A glutamate on one of the target's helices faced a nanobody's framework and CDR3 loop, at a site mixing charged side chains with alanines and leucines. The target was an SCP orthologue domain-containing protein from Actinospica acidithermotolerans, possibly a single domain of it. Nothing was measured experimentally: all structures and binding effects were computed.

Target sequence: MDRKELAAAVRESVRAFAQKVPGRSVELRVPPFVAVQCVEGPRHTRGTPPNIVETDAATWLALADGSLVWADAIADGRVRASGPRSDLSAFLPL

Starting nanobody: QVQLQESGGGLVQAGGSLRLSCAVSGSSITDYIMGWYRQAPGKQREFVASILRGGLKLYRDSVKGRFTISRDNAKNTVYLQMNSLKPEDTAVYYCNALDIPYIGARGFYTYWGQGTQVTVSS

Structure prediction before any mutation:
């Protein structure tokens, strides 16, 4: 299986997201390819829950290109979003 | 069964422009993440640009602002407009179609063209 093209699409789109929405309040993970910090907001202090968004490559690319909306991805269990700042719907599609 | 045919390469002076084309047969380009990659002698093939199924365009940093990927769905053709060319852009350029099923990464496939040579002289 040739994963270079998938990896390029995932890494470049995640980097584009982090450039559009810079910050350190949310960790966006698309394993095994990339993880970035994004979204402005306070760092986790005083025991607040961490903000994590994790999804697979196909789901991330569909969110980025608009063929899948955030609410449906959450409802179908395709995105794991935890923490009070983990709703990325306002920033998608790219 | 999907076939990709690049064209439009050639020799150009630094600062010049070229437009690459990738004609696709056997399937619609809107089903794929279409991309351009390049390989210079002695180097690994590297990402240049892609256009996602929804139309979002992605670029390698070193070509941003100089190169533009586009597609014409009626002609089933993808383009790479290359402006302000530099000698470092010299490479064989390949068109790529990436098929990613909506659900998971299961059944992922890629298709490549034969490549077209771009040579930028100073």

Numbering ran sequentially along each chain, rather than by an antibody scheme. Every mutation was in the nanobody, and each candidate was built on and compared with the running best, initially the starting design.

## Candidate 1

The mutation was Y to G at position 102, where the CDR3 tyrosine had packed against target A62, L68 and R78 and hydrogen-bonded to R78. Predicted affinity was essentially unchanged, so the starting design stayed. Glycine only grazed target A58. Binder R53 lost its salt bridge to target D65, while binder G54 gained a backbone hydrogen bond there, perhaps in compensation.

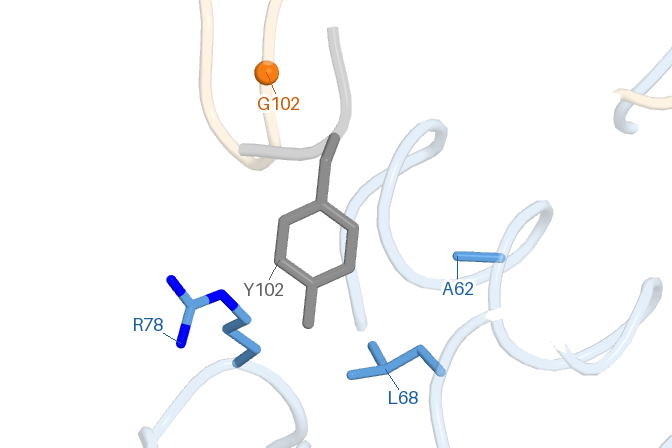
Y to G at position 102 beside target A62, L68 and R78, with the old side chain gray, the new orange and target residues blue. Only one of the repeated predictions is pictured each time, with dashes for its possible hydrogen bonds; the text follows the consensus of the predictions, so the two can differ.

## Candidate 2

T to S at position 110 trimmed a CDR3 residue resting on target E5. Computed binding went up, making this the running best. Serine barely reached E5, and binder K64 no longer sat near the like-charged target R15. Reduced repulsion may have helped, though the local contacts did not explain the gain.

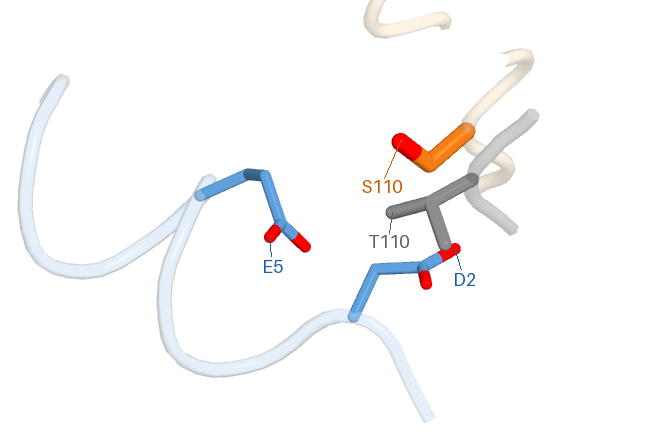
T to S at position 110, with target D2 and E5.

## Candidate 3

Two CDR3 mutations came together: L to H at position 98, which had packed on target E5, and Y to F at position 102, then against target A62, S67 and L68. Predicted affinity decreased sharply, and both were dropped. No reliable pose emerged. Since position 102 had tolerated glycine, the polar histidine was the likelier cause, though it was never tested alone.

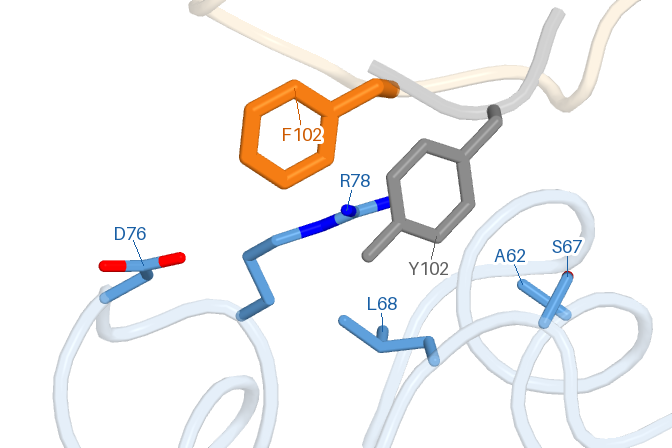
Y to F at position 102, with target A62, S67, L68, D76 and R78.

## Candidate 4

This candidate combined L to H at position 58, G to Y at position 104 and S to Y at position 110. The CDR2 leucine had lain against target E12 and S13; the glycine had skimmed target R78, and the serine E5. The set was predicted to destabilize the complex severely and was discarded. Its placement was uncertain, but aromatic rings replacing small residues might have crowded the interface.

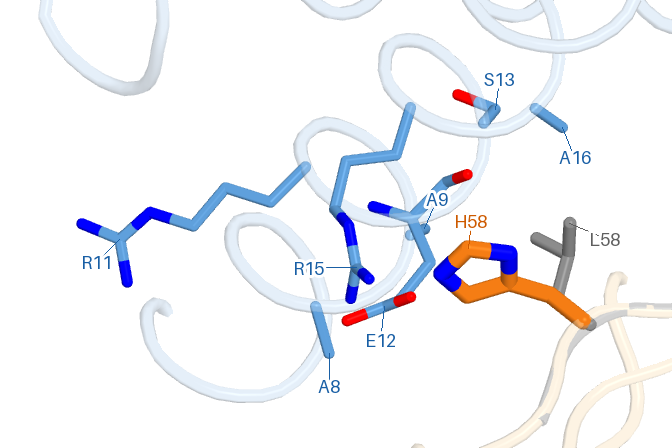
L to H at position 58, overlaid on the earlier pose, with target A8, A9, R11, E12, S13, R15 and A16.

## Candidate 5

L to F at position 58 accompanied P to Q at position 101 and Y to R at position 102. The old residues had respectively contacted target E12 and S13, brushed A58, and packed on A62, S67 and L68. Computed binding went far down, leaving the running best in place. Without a dependable pose the cause was unclear, although losing proline might have loosened CDR3.

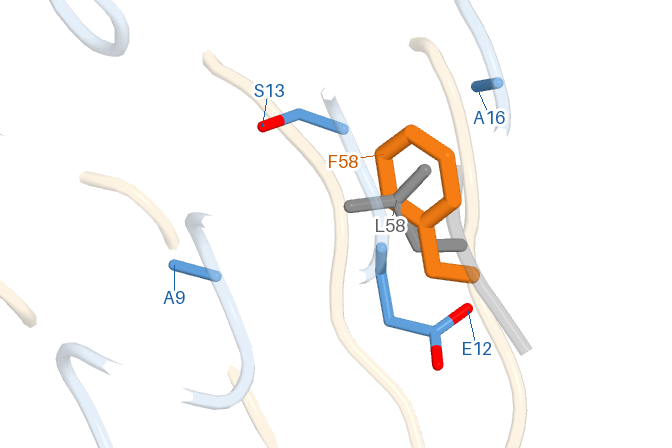
L to F at position 58, with target A9, E12, S13 and A16.

## Candidate 6

The mutations were R to N at position 53, Y to H at position 109 and S to H at position 110. The CDR2 arginine had salt-bridged target D65, the tyrosine had no steady contact, and the serine had grazed target E5. A large decrease in predicted affinity ruled the set out. The model found no convincing arrangement; neutral asparagine could not form the salt bridge, one possible contributor.

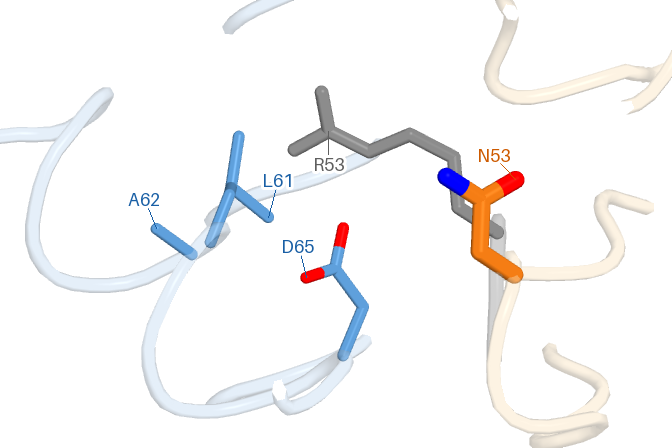
R to N at position 53, overlaid on the earlier pose, with target L61, A62 and D65.

## Candidate 7

Here R to Y at position 53 joined I to V at position 100 and I to E at position 103. The arginine had paired with target D65, while I100 had packed on target L6 and A58 and I103 had skimmed R78. Computed binding went down steeply, and nothing was kept. No pose could be trusted, but lost charge pairing and reduced hydrophobic packing were both plausible causes.

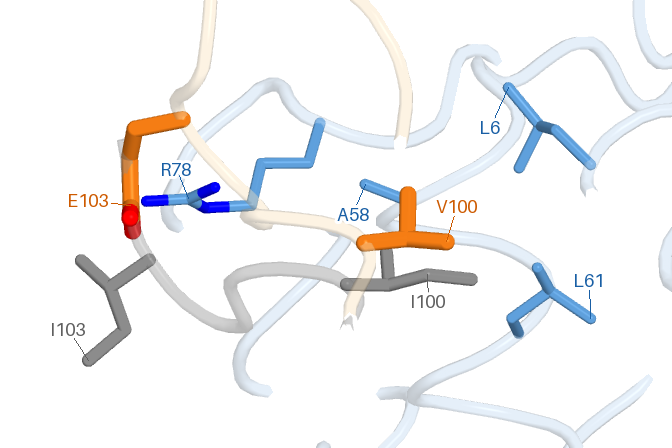
I to V at position 100 and I to E at position 103, overlaid on the earlier pose, with target L6, A58, L61 and R78.

## Candidate 8

L to M at position 56, L to N at position 58 and G to A at position 104 altered residues that had touched target L94, E12 and S13, and, faintly, R78, respectively. They were predicted to destabilize the complex greatly and were set aside. The binding geometry was unresolved. Every replacement of binder L58 had fared poorly, suggesting leucine suited that helix face, but each came with other mutations.

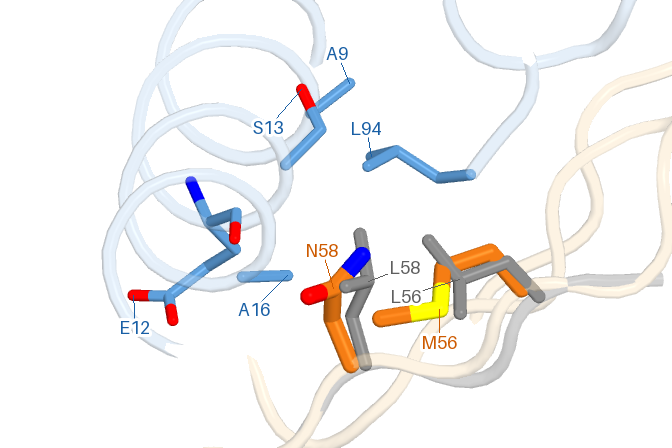
L to N at position 58 and L to M at position 56, overlaid on the earlier pose, with target A9, E12, S13, A16 and L94.

## Candidate 9

I to T at position 33, a CDR1 residue against target L61, was paired with Y to F at position 109, which lacked steady contacts. Predicted affinity decreased markedly, so the running best stood. Threonine lost L61, phenylalanine barely reached target M1, and binder R53 left target D65. Binder D61 and K64 approached the like-charged target E12 and R15. Losing a hydrophobic support may have shifted the nanobody.

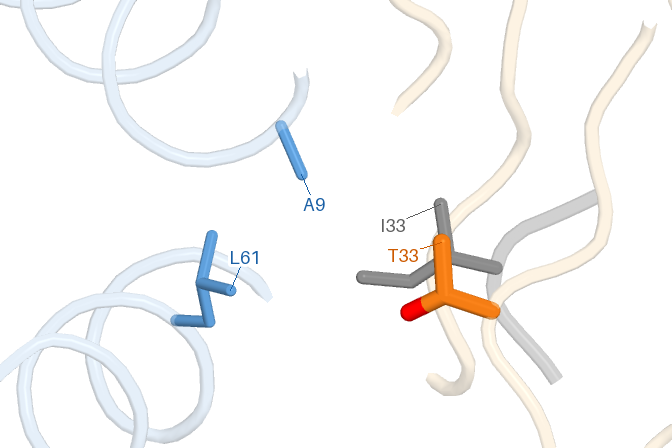
I to T at position 33, with target A9 and L61.

## Candidate 10

Y to G at position 102 returned, with F to I at position 108. The tyrosine had covered target A62, S67 and L68, and the CDR3 phenylalanine target M1, R3 and L6. Computed binding held about level, and neither was adopted. Glycine made no lasting contact, isoleucine hydrogen-bonded to target R3 through the backbone, and binder D61 neared target E12. Neither ring appeared essential.

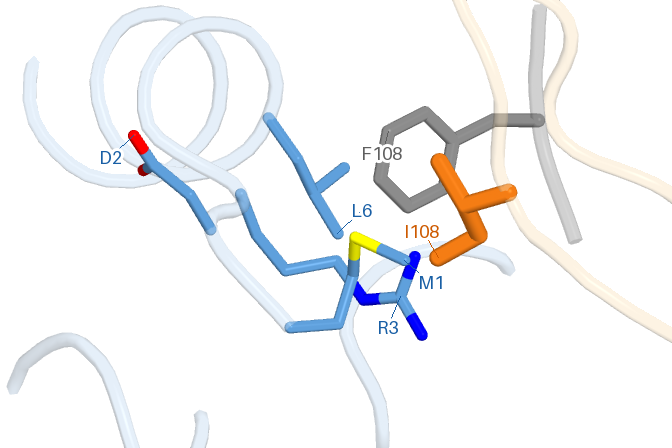
F to I at position 108, with target M1, D2, R3 and L6.

## Candidate 11

The mutations were L to F at position 56, where the CDR2 leucine had packed on target L94, and I to A at position 103, which had lightly touched target R78. Predicted affinity increased greatly, and both entered the running best. Phenylalanine kept L94 and also reached target A16, while alanine had no steady contact. A ring spanning this nonpolar patch was an attractive explanation, though the mutations were not separated.

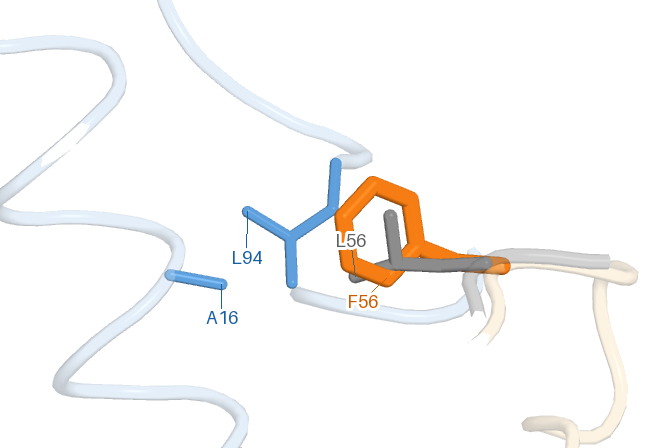
L to F at position 56, with target A16 and L94.

## Candidate 12

I to E at position 33 put a charge where isoleucine had packed on target L61. This was predicted to destabilize the complex strongly and was rejected. No credible pose was found. Together with the earlier threonine, it suggested that this nonpolar contact tolerated polar groups poorly, since they must shed water without finding a partner.

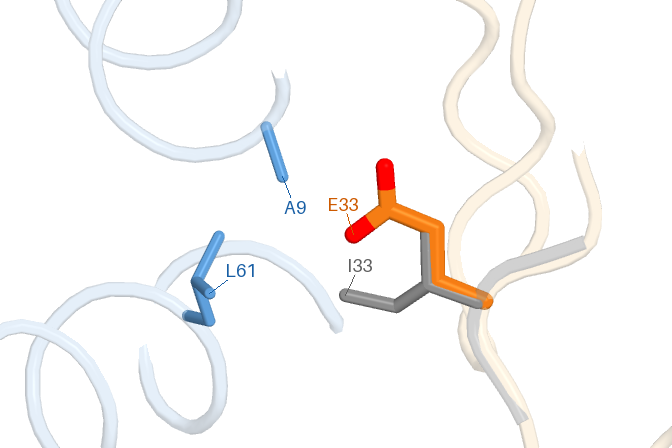
I to E at position 33, overlaid on the earlier pose, with target A9 and L61.

## Candidate 13

L to F at position 52, a CDR2 residue against target A64 and D65, came with G to V at position 107, which had no stable contact. Computed binding went down, and the pair was dropped. The ring added target S13 and L61, valine stayed off the target, and binder F108 lost target R3. Crowding or an altered CDR3 backbone may have outweighed the extra packing.

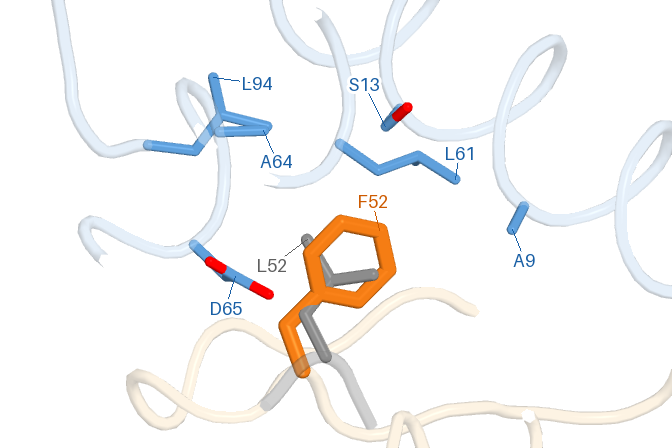
L to F at position 52, with target A9, S13, L61, A64, D65 and L94.

## Candidate 14

I to P at position 100 replaced a side chain packed against target L6 and A58. Predicted affinity decreased, so isoleucine stayed. Proline only brushed target D65, and although binder P101 settled on A58, binder L52 lost D65 and S110 lost a hydrogen bond it had by then formed with target E5. Proline probably reshaped the loop while removing hydrophobic bulk.

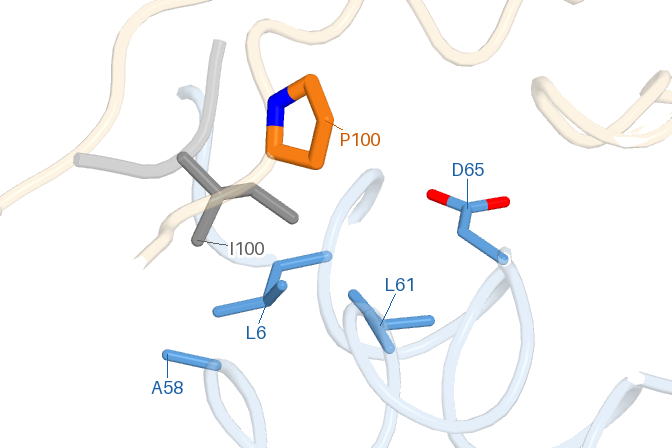
I to P at position 100, with target L6, A58, L61 and D65.

## Candidate 15

This candidate carried G to N at position 54, R to A at position 106 and F to I at position 108. The glycine had skimmed target D65, the arginine had no steady partner, and the phenylalanine had packed on target M1, R3 and L6. The set was predicted to stabilize the complex and became the running best. Asparagine packed on D65, and binder R53 added a backbone hydrogen bond there. Isoleucine kept L6 and made a backbone hydrogen bond with R3, while alanine stayed clear. A closer fit around D65 may have helped, but no mutation was isolated.

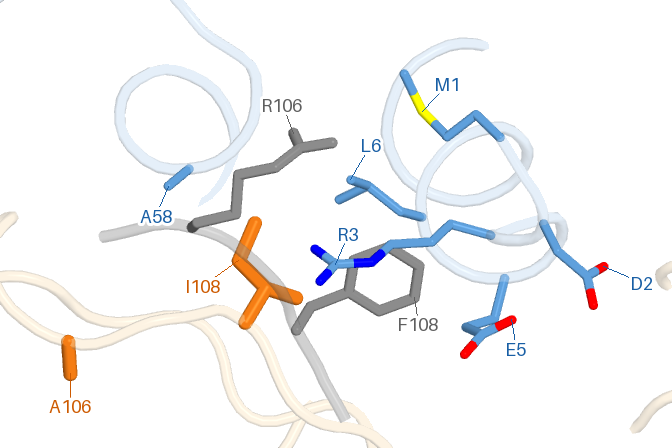
F to I at position 108 and R to A at position 106, with target M1, D2, R3, E5, L6 and A58.

## Candidate 16

R to Q at position 53 was combined with Y to L at position 59. The arginine had salt-bridged target D65 and hydrogen-bonded to D65 and S67; the tyrosine had grazed target E12. Computed binding went down sharply, and both were rejected. Glutamine kept only packing on D65, and leucine lightly touched target E12 and R15. The lost polar network was the likely cause, although candidate 1 had shed the salt bridge without a net penalty.

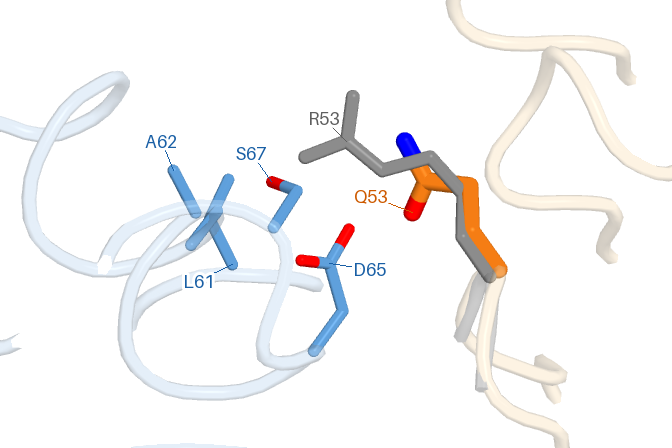
R to Q at position 53, with target L61, A62, D65 and S67.

## What the predictions favored

Candidate 15 was the overall best, with a confidently modelled interface and predicted affinity far above the start. It carried N54, F56, A103, A106, I108 and S110.

Final nanobody: QVQLQESGGGLVQAGGSLRLSCAVSGSSITDYIMGWYRQAPGKQREFVASILRNGFKLYRDSVKGRFTISRDNAKNTVYLQMNSLKPEDTAVYYCNALDIPYAGAAGIYSYWGQGTQVTVSS

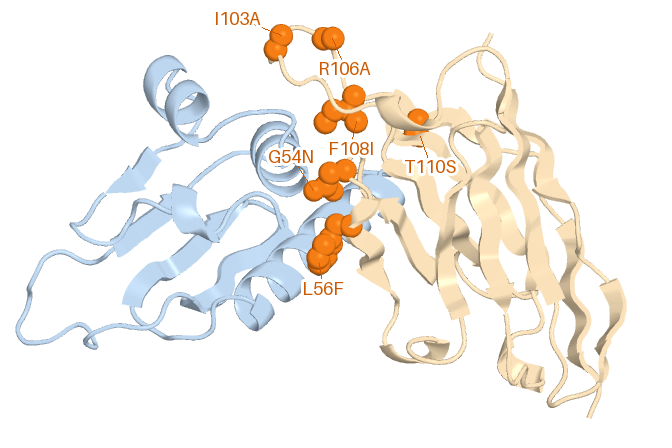
The final complex, with the target pale blue, the binder pale orange and side chains differing from the start as orange spheres.

The predictions favored hydrophobic side chains on the target's nonpolar patches: binder I33 on target L61, I100 on A58 and L61, and F56 across A16 and L94. Binder L98 and I108 covered target L6, and L58 lay along target E12 and S13.

Among polar contacts, they favored positively charged R53 at target D65, with N54 alongside, and small S110 at target E5, which binder Y37, N96, L98 and W112 also surrounded. Binder D61 paired with target R15 but was never varied. Position 102 accepted either tyrosine or glycine.

The clearest things to avoid were a negative charge at position 33 and proline at 100. Replacing R53 or L58, or enlarging 52 or 110, was also disfavored, though only ever alongside other mutations.